# Antibody variants against bacterial archease

The target is the bacterial protein archease: MTAGFEILDHTADIGVRAWGRTPEEMFEHAVRALFHLMYDPATIAPRLAREVEVHAEGYEYLLVDLFNEILYLFDAEKLAFGDVTILELSPERARIRLVGEPFDPSRHEGRIYVKAATLHQLKVEKRDGLWMGEVYLDI

The starting antibody Fv, numbered sequentially along each chain, is: VH: QVQLVQSGAEVKKPGASVKVSCKAFGYTFTLYVMHWVRQAPGQGLEWVGWIYPRNGSTKYAQKFQGRVTMTRDTSISTAYMELSRLRSDDTAVYYCARGDAYDYNSILDVWGQGTMVTVSS VL: DIQMTQSPSSVSASVGDRVTIACRASQDIDKYLNWYQQRPGKAPQLLIYAADNLESGVPSRFSGSGSGTDFTLTINSLQPEDFATYYCQQDYTDATTFGGGTKLEIK

Predicted structure:
Amino acid sequence: MTAGFEILDHTADIGVRAWGRTPEEMFEHAVRALFHLMYDPATIAPRLAREVEVHAEGYEYLLVDLFNEILYLFDAEKLAFGDVTILELSPERARIRLVGEPFDPSRHEGRIYVKAATLHQLKVEKRDGLWMGEVYLDI
Amino acid sequence: QVQLVQSGAEVKKPGASVKVSCKAFGYTFTLYVMHWVRQAPGQGLEWVGWIYPRNGSTKYAQKFQGRVTMTRDTSISTAYMELSRLRSDDTAVYYCARGDAYDYNSILDVWGQGTMVTVSS
Amino acid sequence: DIQMTQSPSSVSASVGDRVTIACRASQDIDKYLNWYQQRPGKAPQLLIYAADNLESGVPSRFSGSGSGTDFTLTINSLQPEDFATYYCQQDYTDATTFGGGTKLEIK
């Protein structure tokens, strides 16, 4: 199975599940899933970049912290992203590069407003050679 | 040191196609948009389009839509521009130029040396 | 597409002169305006970005100003190497466009 993601829509909970053969692949697809929830990433042109670095104890907290930084960039700076690169990843540190443009309601369609990534049912695990992560969102 | 090196001059007949290459050195090819800009003899600069090498997405100037295809090979850090159904007014120097997408702008901060394409019968 | 109009199309000047070149956008482009210098037979080189920021290594005699629709490139105390063609370029949209150019010639 190659890397990918899916949207988790269970009862009243919205979240993402992502997987890959490495932690980097799983993190990348988790971030891409977040983009898909918020807008259509295919409509976001590669006009600017942002680097985000987070420090935490373990992949689970790193992933939540990355999600909340991306949400901050959208809410505070009005930036939408169509692409992500994992620059560095260890169990204590993640550094990523986000590529996109200012969100423009006349050109871009917003989907779901996401307030925050949460610790609810937060999980990162390796099973049968595959890394999997799940993050639930406050909408 | 950042450098863009283009393929050599081409002479073509009307109706043919041309494919120009642009090899990147000294930076991570997949992180920067690559633009193509042309200049007919004695004329100004005309934007042709861009390609984002990481995912292959493109944008073309409306004038070239349907005649231009931009591609890349990330394994050799090379971008390509192919222009089809050539006509005499396609005679120009074709430049590749790197777009800096960092600080909120798409700035063409590094240019290739240019490739002369001559279309004549 | 956003149309970029430069004026004048050419200007004759002497070493030591001050020259201004205008660029007008067909719509408000904020400060998303870049300037390029092209010497004869050479590729263009970035001169100024975001209307008024000098690229590294560009002499301080060059300056840019403007926002919205009207922009100006100024060259104070022209030098022999400044005789070239100058282009403005908007990058407000993902479909960038250039002005028609201004040729600066020795008088």

Every structure and outcome here is a prediction, and none rests on a binding measurement.

## Heavy-chain W50Y

What happens when tyrosine replaces tryptophan in CDR-H2? Predicted affinity is about unchanged. Either ring rests against P46 in a target loop, which suggests that the smaller aromatic group covers the proline adequately. The starting design remains the baseline, the best design so far, on which each variant is built.

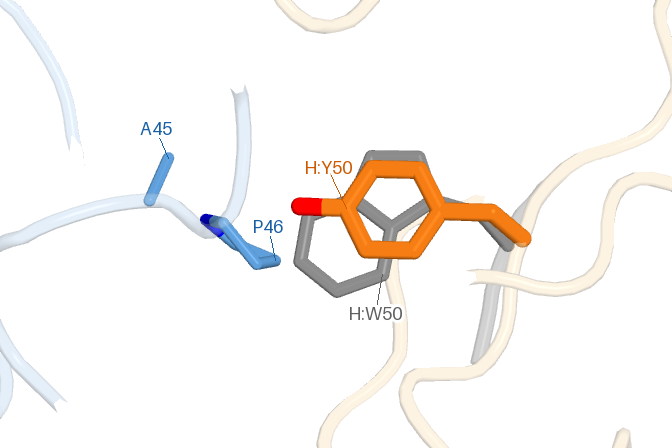
Heavy-chain W50Y beside target A45 and P46, with the old side chain gray, the new one orange and target residues blue. Throughout, dashed lines are the polar contacts of just the one model drawn; the text follows the consensus of the predictions, so the two can differ.

## Heavy-chain R54N

How does asparagine compare with arginine in CDR-H2? The variant is predicted to bind worse. Heavy-chain R54 forms salt bridges with target E28, on a helix, and D83, on a strand, and hydrogen-bonds to the target V84 backbone. The variant cannot be placed reliably, but a short, neutral amide probably cannot span these acids.

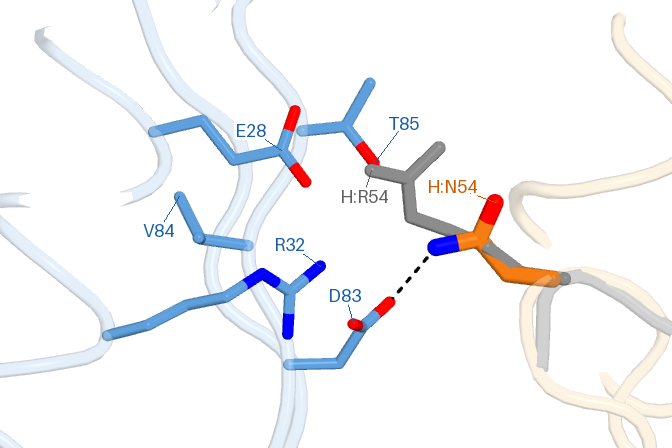
Heavy-chain R54N with target E28, R32, D83, V84 and T85.

## Heavy-chain L31G

What follows from removing this CDR-H1 side chain? Predicted affinity falls. The leucine lies against target R97 and hydrogen-bonds to it through its own backbone. The variant's pose is uncertain, though glycine presumably gives up the packing and may loosen the loop.

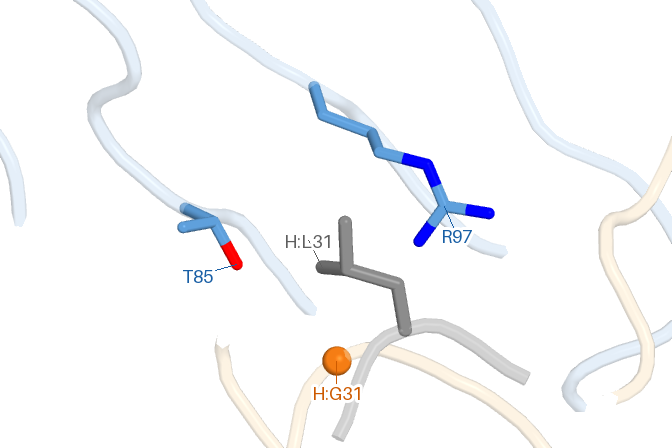
Heavy-chain L31G near target T85 and R97.

## Heavy-chain Y52F

Does it matter whether this CDR-H2 ring carries a hydroxyl? Without it, the design underperforms in silico. Tyrosine packs against target P46 and D83 and hydrogen-bonds to the latter. No dependable pose emerges for phenylalanine, but its inability to form that bond is a likely cause.

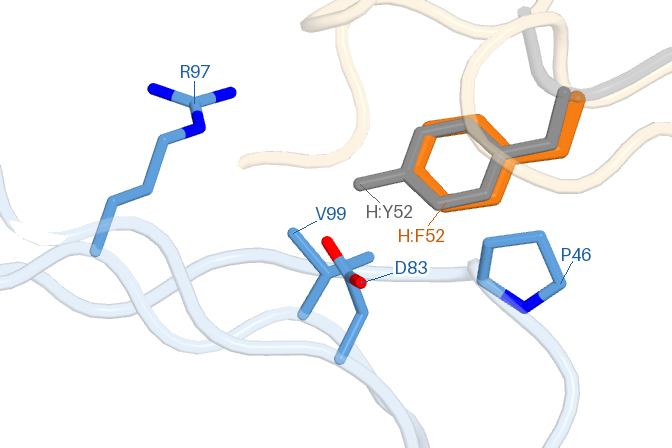
Heavy-chain Y52F with target P46, D83, R97 and V99.

## Heavy-chain A101Q

How does glutamine fare in place of alanine in CDR-H3? It is disfavored by the calculation. Alanine only grazes target A49, and the variant has no well-defined placement, so contacts do not explain the result.

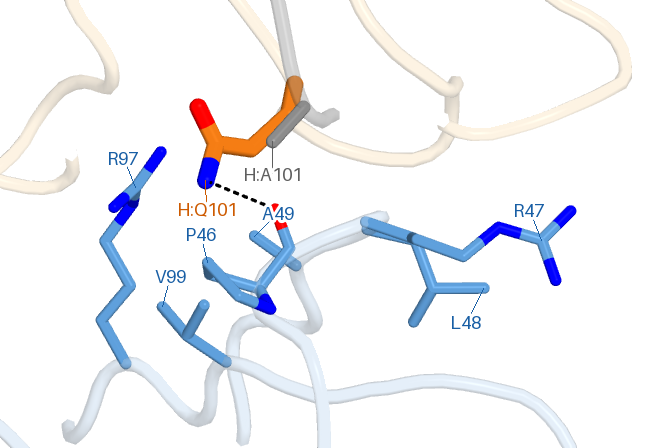
Heavy-chain A101Q among target P46 to A49, R97 and V99.

## Heavy-chain R54G

What does glycine do at the CDR-H2 arginine position? This variant comes out behind in the prediction. Its geometry is unresolved, but glycine has nothing with which to reach target E28 or D83. Removing the arginine's charge from beside positively charged target R32 apparently does not compensate.

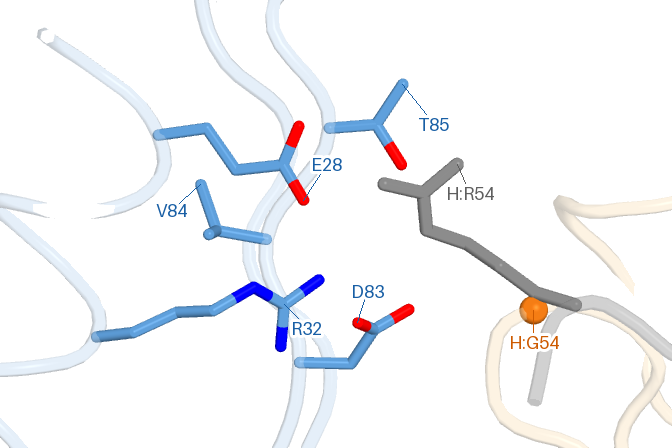
Heavy-chain R54G beside target E28, R32 and D83 to T85.

## Heavy-chain L31A / light-chain D91Y

What comes of pairing alanine in CDR-H1 with tyrosine in CDR-L3? The pair is predicted to bind worse. In the baseline, heavy-chain L31 leans on target R97, while light-chain D91 just brushes target R47. Lost packing or added bulk could be responsible, but the pose is unreliable and neither mutation is tested alone.

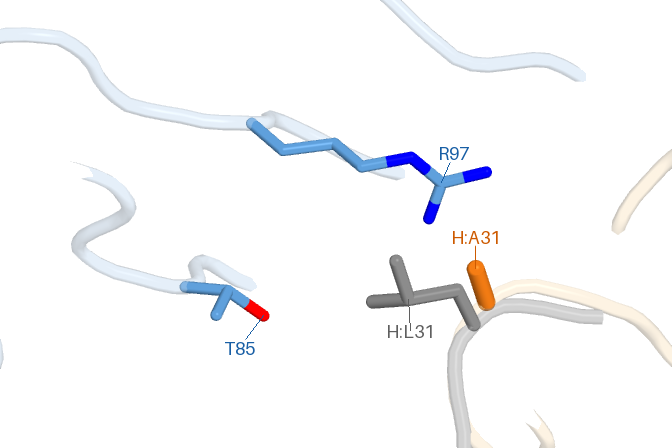
Heavy-chain L31A overlaid on the earlier pose, near target T85 and R97.

## Heavy-chain Y52H

How does histidine compare with the CDR-H2 tyrosine? Predicted affinity falls. The calculation settles on no clear arrangement, but the shorter ring may be unable to cover target P46 while reaching D83 for a hydrogen bond. Together with the phenylalanine result, this points to a need for a precisely placed donor.

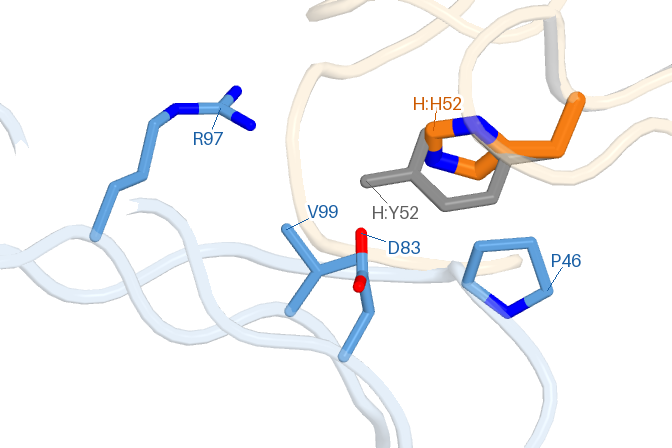
Heavy-chain Y52H overlaid on the earlier pose, with target P46, D83, R97 and V99.

## Heavy-chain Y104D

What is the effect of exchanging tyrosine for aspartate in CDR-H3? The variant comes out ahead in the prediction and becomes the baseline. Tyrosine only skims target R47 and L48, and aspartate retains a faint contact with R47. Nearby, the backbone of heavy-chain A101 gains a hydrogen bond to target R97. An acid plausibly suits a target strand bearing R47 and R50, although it forms no salt bridge in this model.

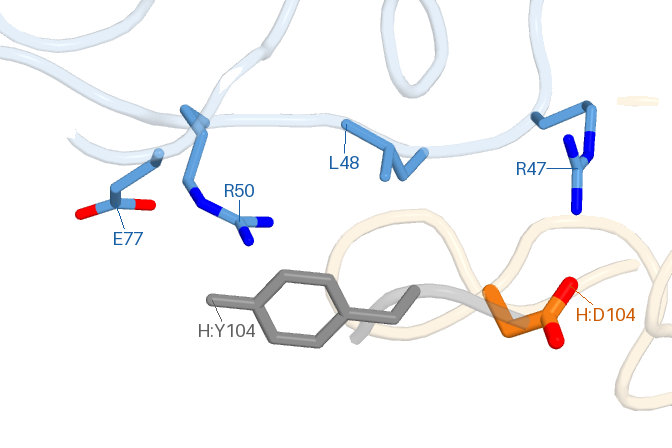
Heavy-chain Y104D with target R47, L48, R50 and E77.

## Heavy-chain W50M

What happens with methionine in place of the CDR-H2 tryptophan? Predicted affinity falls sharply. Tryptophan gives target P46 a flat surface to rest on, whereas the methionine variant cannot be positioned with confidence. Since tyrosine is tolerated in the starting design, the position seems to need an aromatic face, a common partner for proline rings.

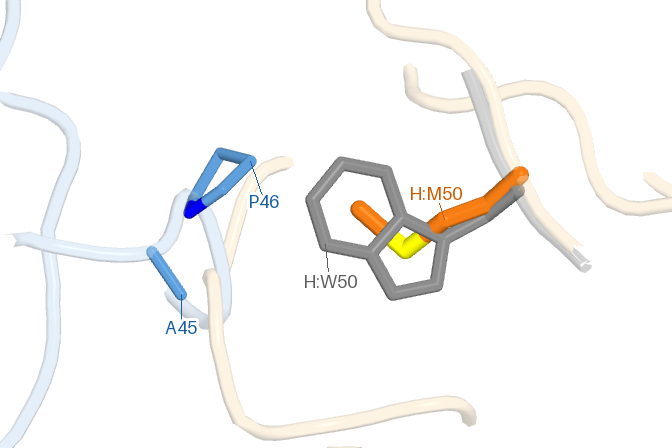
Heavy-chain W50M superimposed on the earlier pose, beside target A45 and P46.

## Heavy-chain N105K

How does the design respond to lysine in place of this CDR-H3 asparagine? It is predicted to bind far worse. Asparagine hydrogen-bonds to the target P46 backbone, pairs backbone to backbone with target R47 and packs against that residue. The variant has no trustworthy pose, but a longer, positive side chain may fit poorly so close to an arginine.

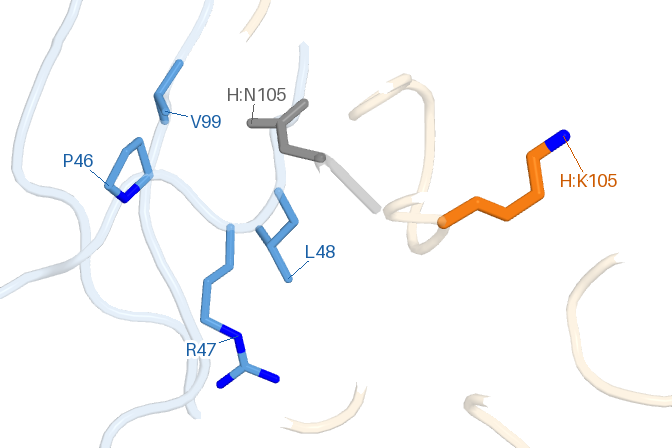
Heavy-chain N105K overlaid on the earlier pose, with target P46, R47, L48 and V99.

## Heavy-chain N105E / light-chain D91W

What about glutamate at that position, together with tryptophan in CDR-L3? The combination is strongly disfavored by the calculation. Glutamate may disturb the asparagine's close fit to the target backbone, and tryptophan may crowd target R47, which light-chain D91 scarcely reaches. With the pose uncertain and the mutations made together, neither can be singled out.

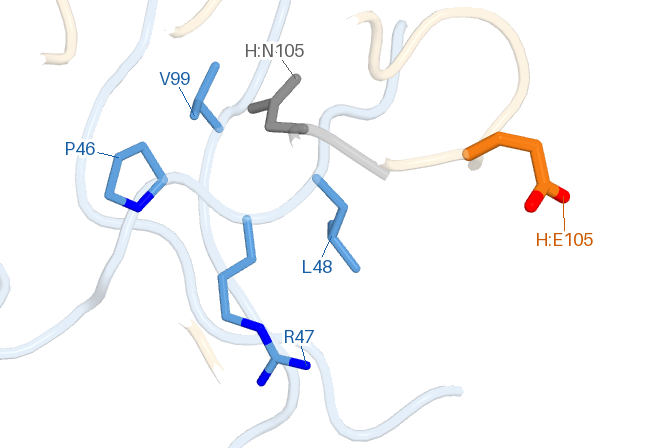
Heavy-chain N105E superimposed on the earlier pose, near target P46, R47, L48 and V99.

## Heavy-chain A101F

How does phenylalanine fare in place of the CDR-H3 alanine? Predicted affinity rises, and the mutation joins heavy-chain Y104D in the baseline. Where alanine offers a backbone hydrogen bond to target R97, the ring instead packs against target P46, R47, L48, A49, R97 and V99. Given the glutamine result on the earlier baseline, this patch appears to reward nonpolar bulk.

Neighboring contacts shift too. Heavy-chain D104 now lies against target L48 and forms a salt bridge with target R50, while heavy-chain N105 loses its hydrogen bonds and packing.

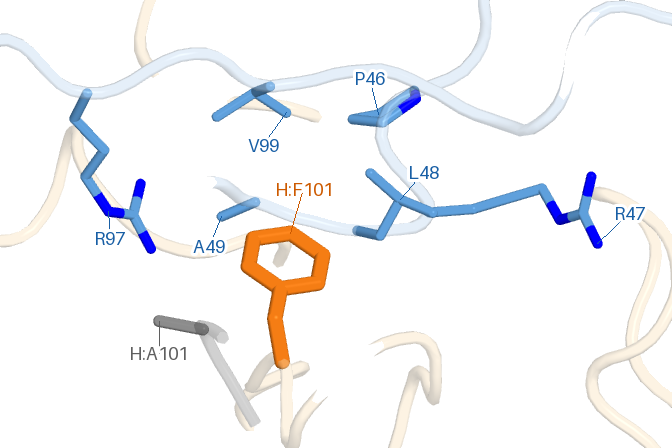
Heavy-chain A101F among target P46 to A49, R97 and V99.

## Heavy-chain R54E

What does reversing this CDR-H2 charge do? The variant comes out far behind in the prediction. In the current baseline, arginine packs against and hydrogen-bonds to target T85, in addition to its earlier contacts. The variant's placement is unclear, but target E28 and D83 would be expected to repel glutamate.

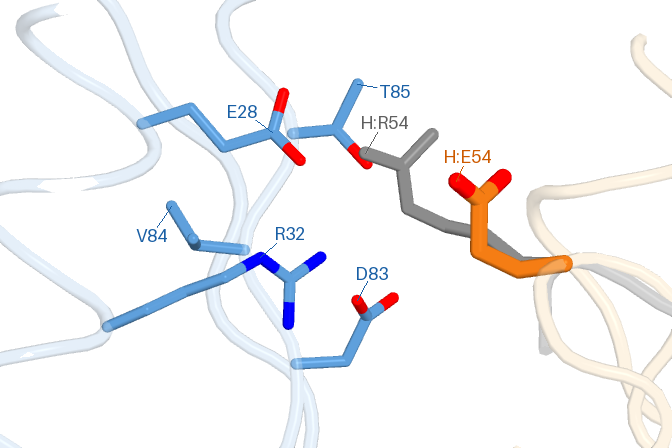
Heavy-chain R54E overlaid on the earlier pose, with target E28, R32 and D83 to T85.

## Heavy-chain R54H

And histidine at the same position? It underperforms in silico by a wide margin. Histidine touches target D83 and hydrogen-bonds to it, but the salt bridges and the bonds to target V84 and T85 are gone. New packing of light-chain D94 against target R47 does not make up the difference. All the replacements here suggest that arginine's combination of reach and positive charge matters.

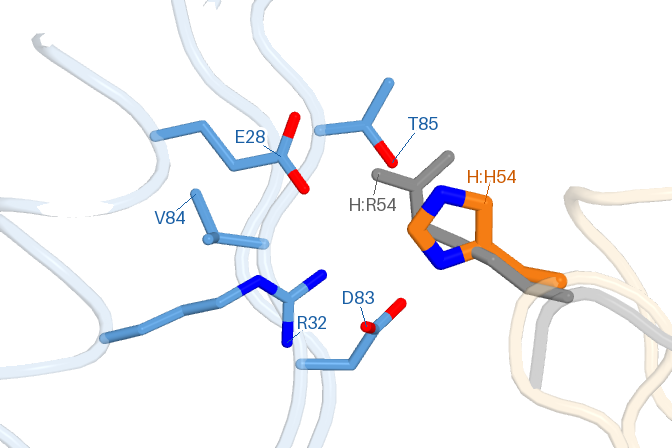
Heavy-chain R54H beside target E28, R32 and D83 to T85.

## Heavy-chain L31F/S57R

What results from phenylalanine in CDR-H1 combined with arginine in CDR-H2? The pair is favored by the calculation, and both mutations enter the baseline. Phenylalanine keeps leucine's packing and backbone hydrogen bond with target R97, while trading contact with target T85 for the more hydrophobic L87. Serine has no consistent target contact, whereas arginine reaches the backbone of target A42 and I44, where a helix gives way to a loop, and forms hydrogen bonds there. Either change could help, and no variant separates them.

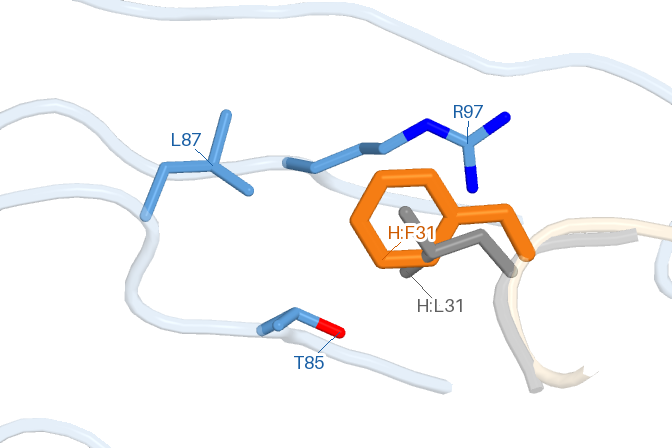
Heavy-chain L31F with target T85, L87 and R97.

## Light-chain D91P

What happens when proline replaces aspartate in CDR-L3? Predicted affinity falls steeply, so the baseline stands. By this stage, light-chain D91 hydrogen-bonds to target R47 through its backbone. The variant yields no reliable pose, but proline restricts backbone geometry and lacks an amide hydrogen, so it may distort the loop that makes this bond.

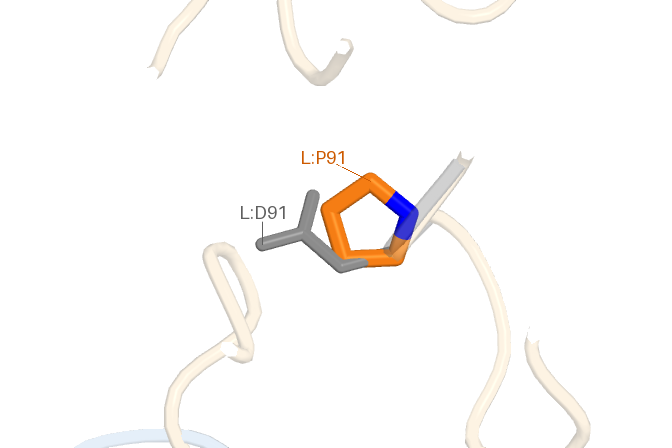
Light-chain D91P overlaid on the earlier pose, with no target residue near enough to be drawn.

## Heavy-chain L31F/S57R/A101F/Y104D

The best design overall carries these four mutations. It is predicted to bind far better than the start, and its interface is modelled with confidence.

Its sequence is: VH: QVQLVQSGAEVKKPGASVKVSCKAFGYTFTFYVMHWVRQAPGQGLEWVGWIYPRNGRTKYAQKFQGRVTMTRDTSISTAYMELSRLRSDDTAVYYCARGDFYDDNSILDVWGQGTMVTVSS VL: DIQMTQSPSSVSASVGDRVTIACRASQDIDKYLNWYQQRPGKAPQLLIYAADNLESGVPSRFSGSGSGTDFTLTINSLQPEDFATYYCQQDYTDATTFGGGTKLEIK

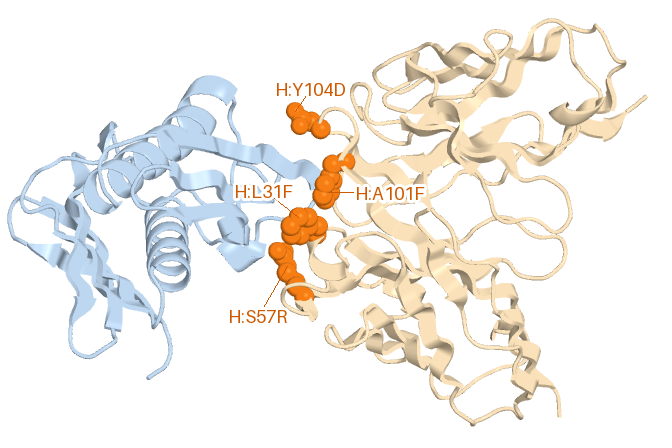
The whole final complex, with the target pale blue, the binder pale orange and side chains that differ from the start as orange spheres.

The predictions favor a binder that surrounds target P46 with aromatic and nonpolar side chains, here heavy-chain V33, W50, Y52 and F101. Heavy-chain position 50 accepts tryptophan or tyrosine, position 52 prefers tyrosine with its hydroxyl toward target D83, and position 101 does best with phenylalanine lying along target P46 to A49. At heavy-chain position 31, a sizable hydrophobic side chain is favored against target R97.

Around this core, the calculations favor complementary charges: heavy-chain R54 for target E28 and D83, and heavy-chain D104 for target R50. Heavy-chain R57 adds bonds to the target backbone, though it is supported only in combination with heavy-chain F31. Light-chain D91 and Y92 hold target R47 through their backbones, and light-chain D94 rests on target A45.

The predictions argue against replacing heavy-chain R54 or Y52. Elsewhere in the heavy chain, they disfavor glycine at 31, methionine at 50, glutamine at 101 and lysine at 105, the last tested only while the asparagine there still engages the target. They also disfavor proline at light-chain position 91, where the backbone itself makes the contact.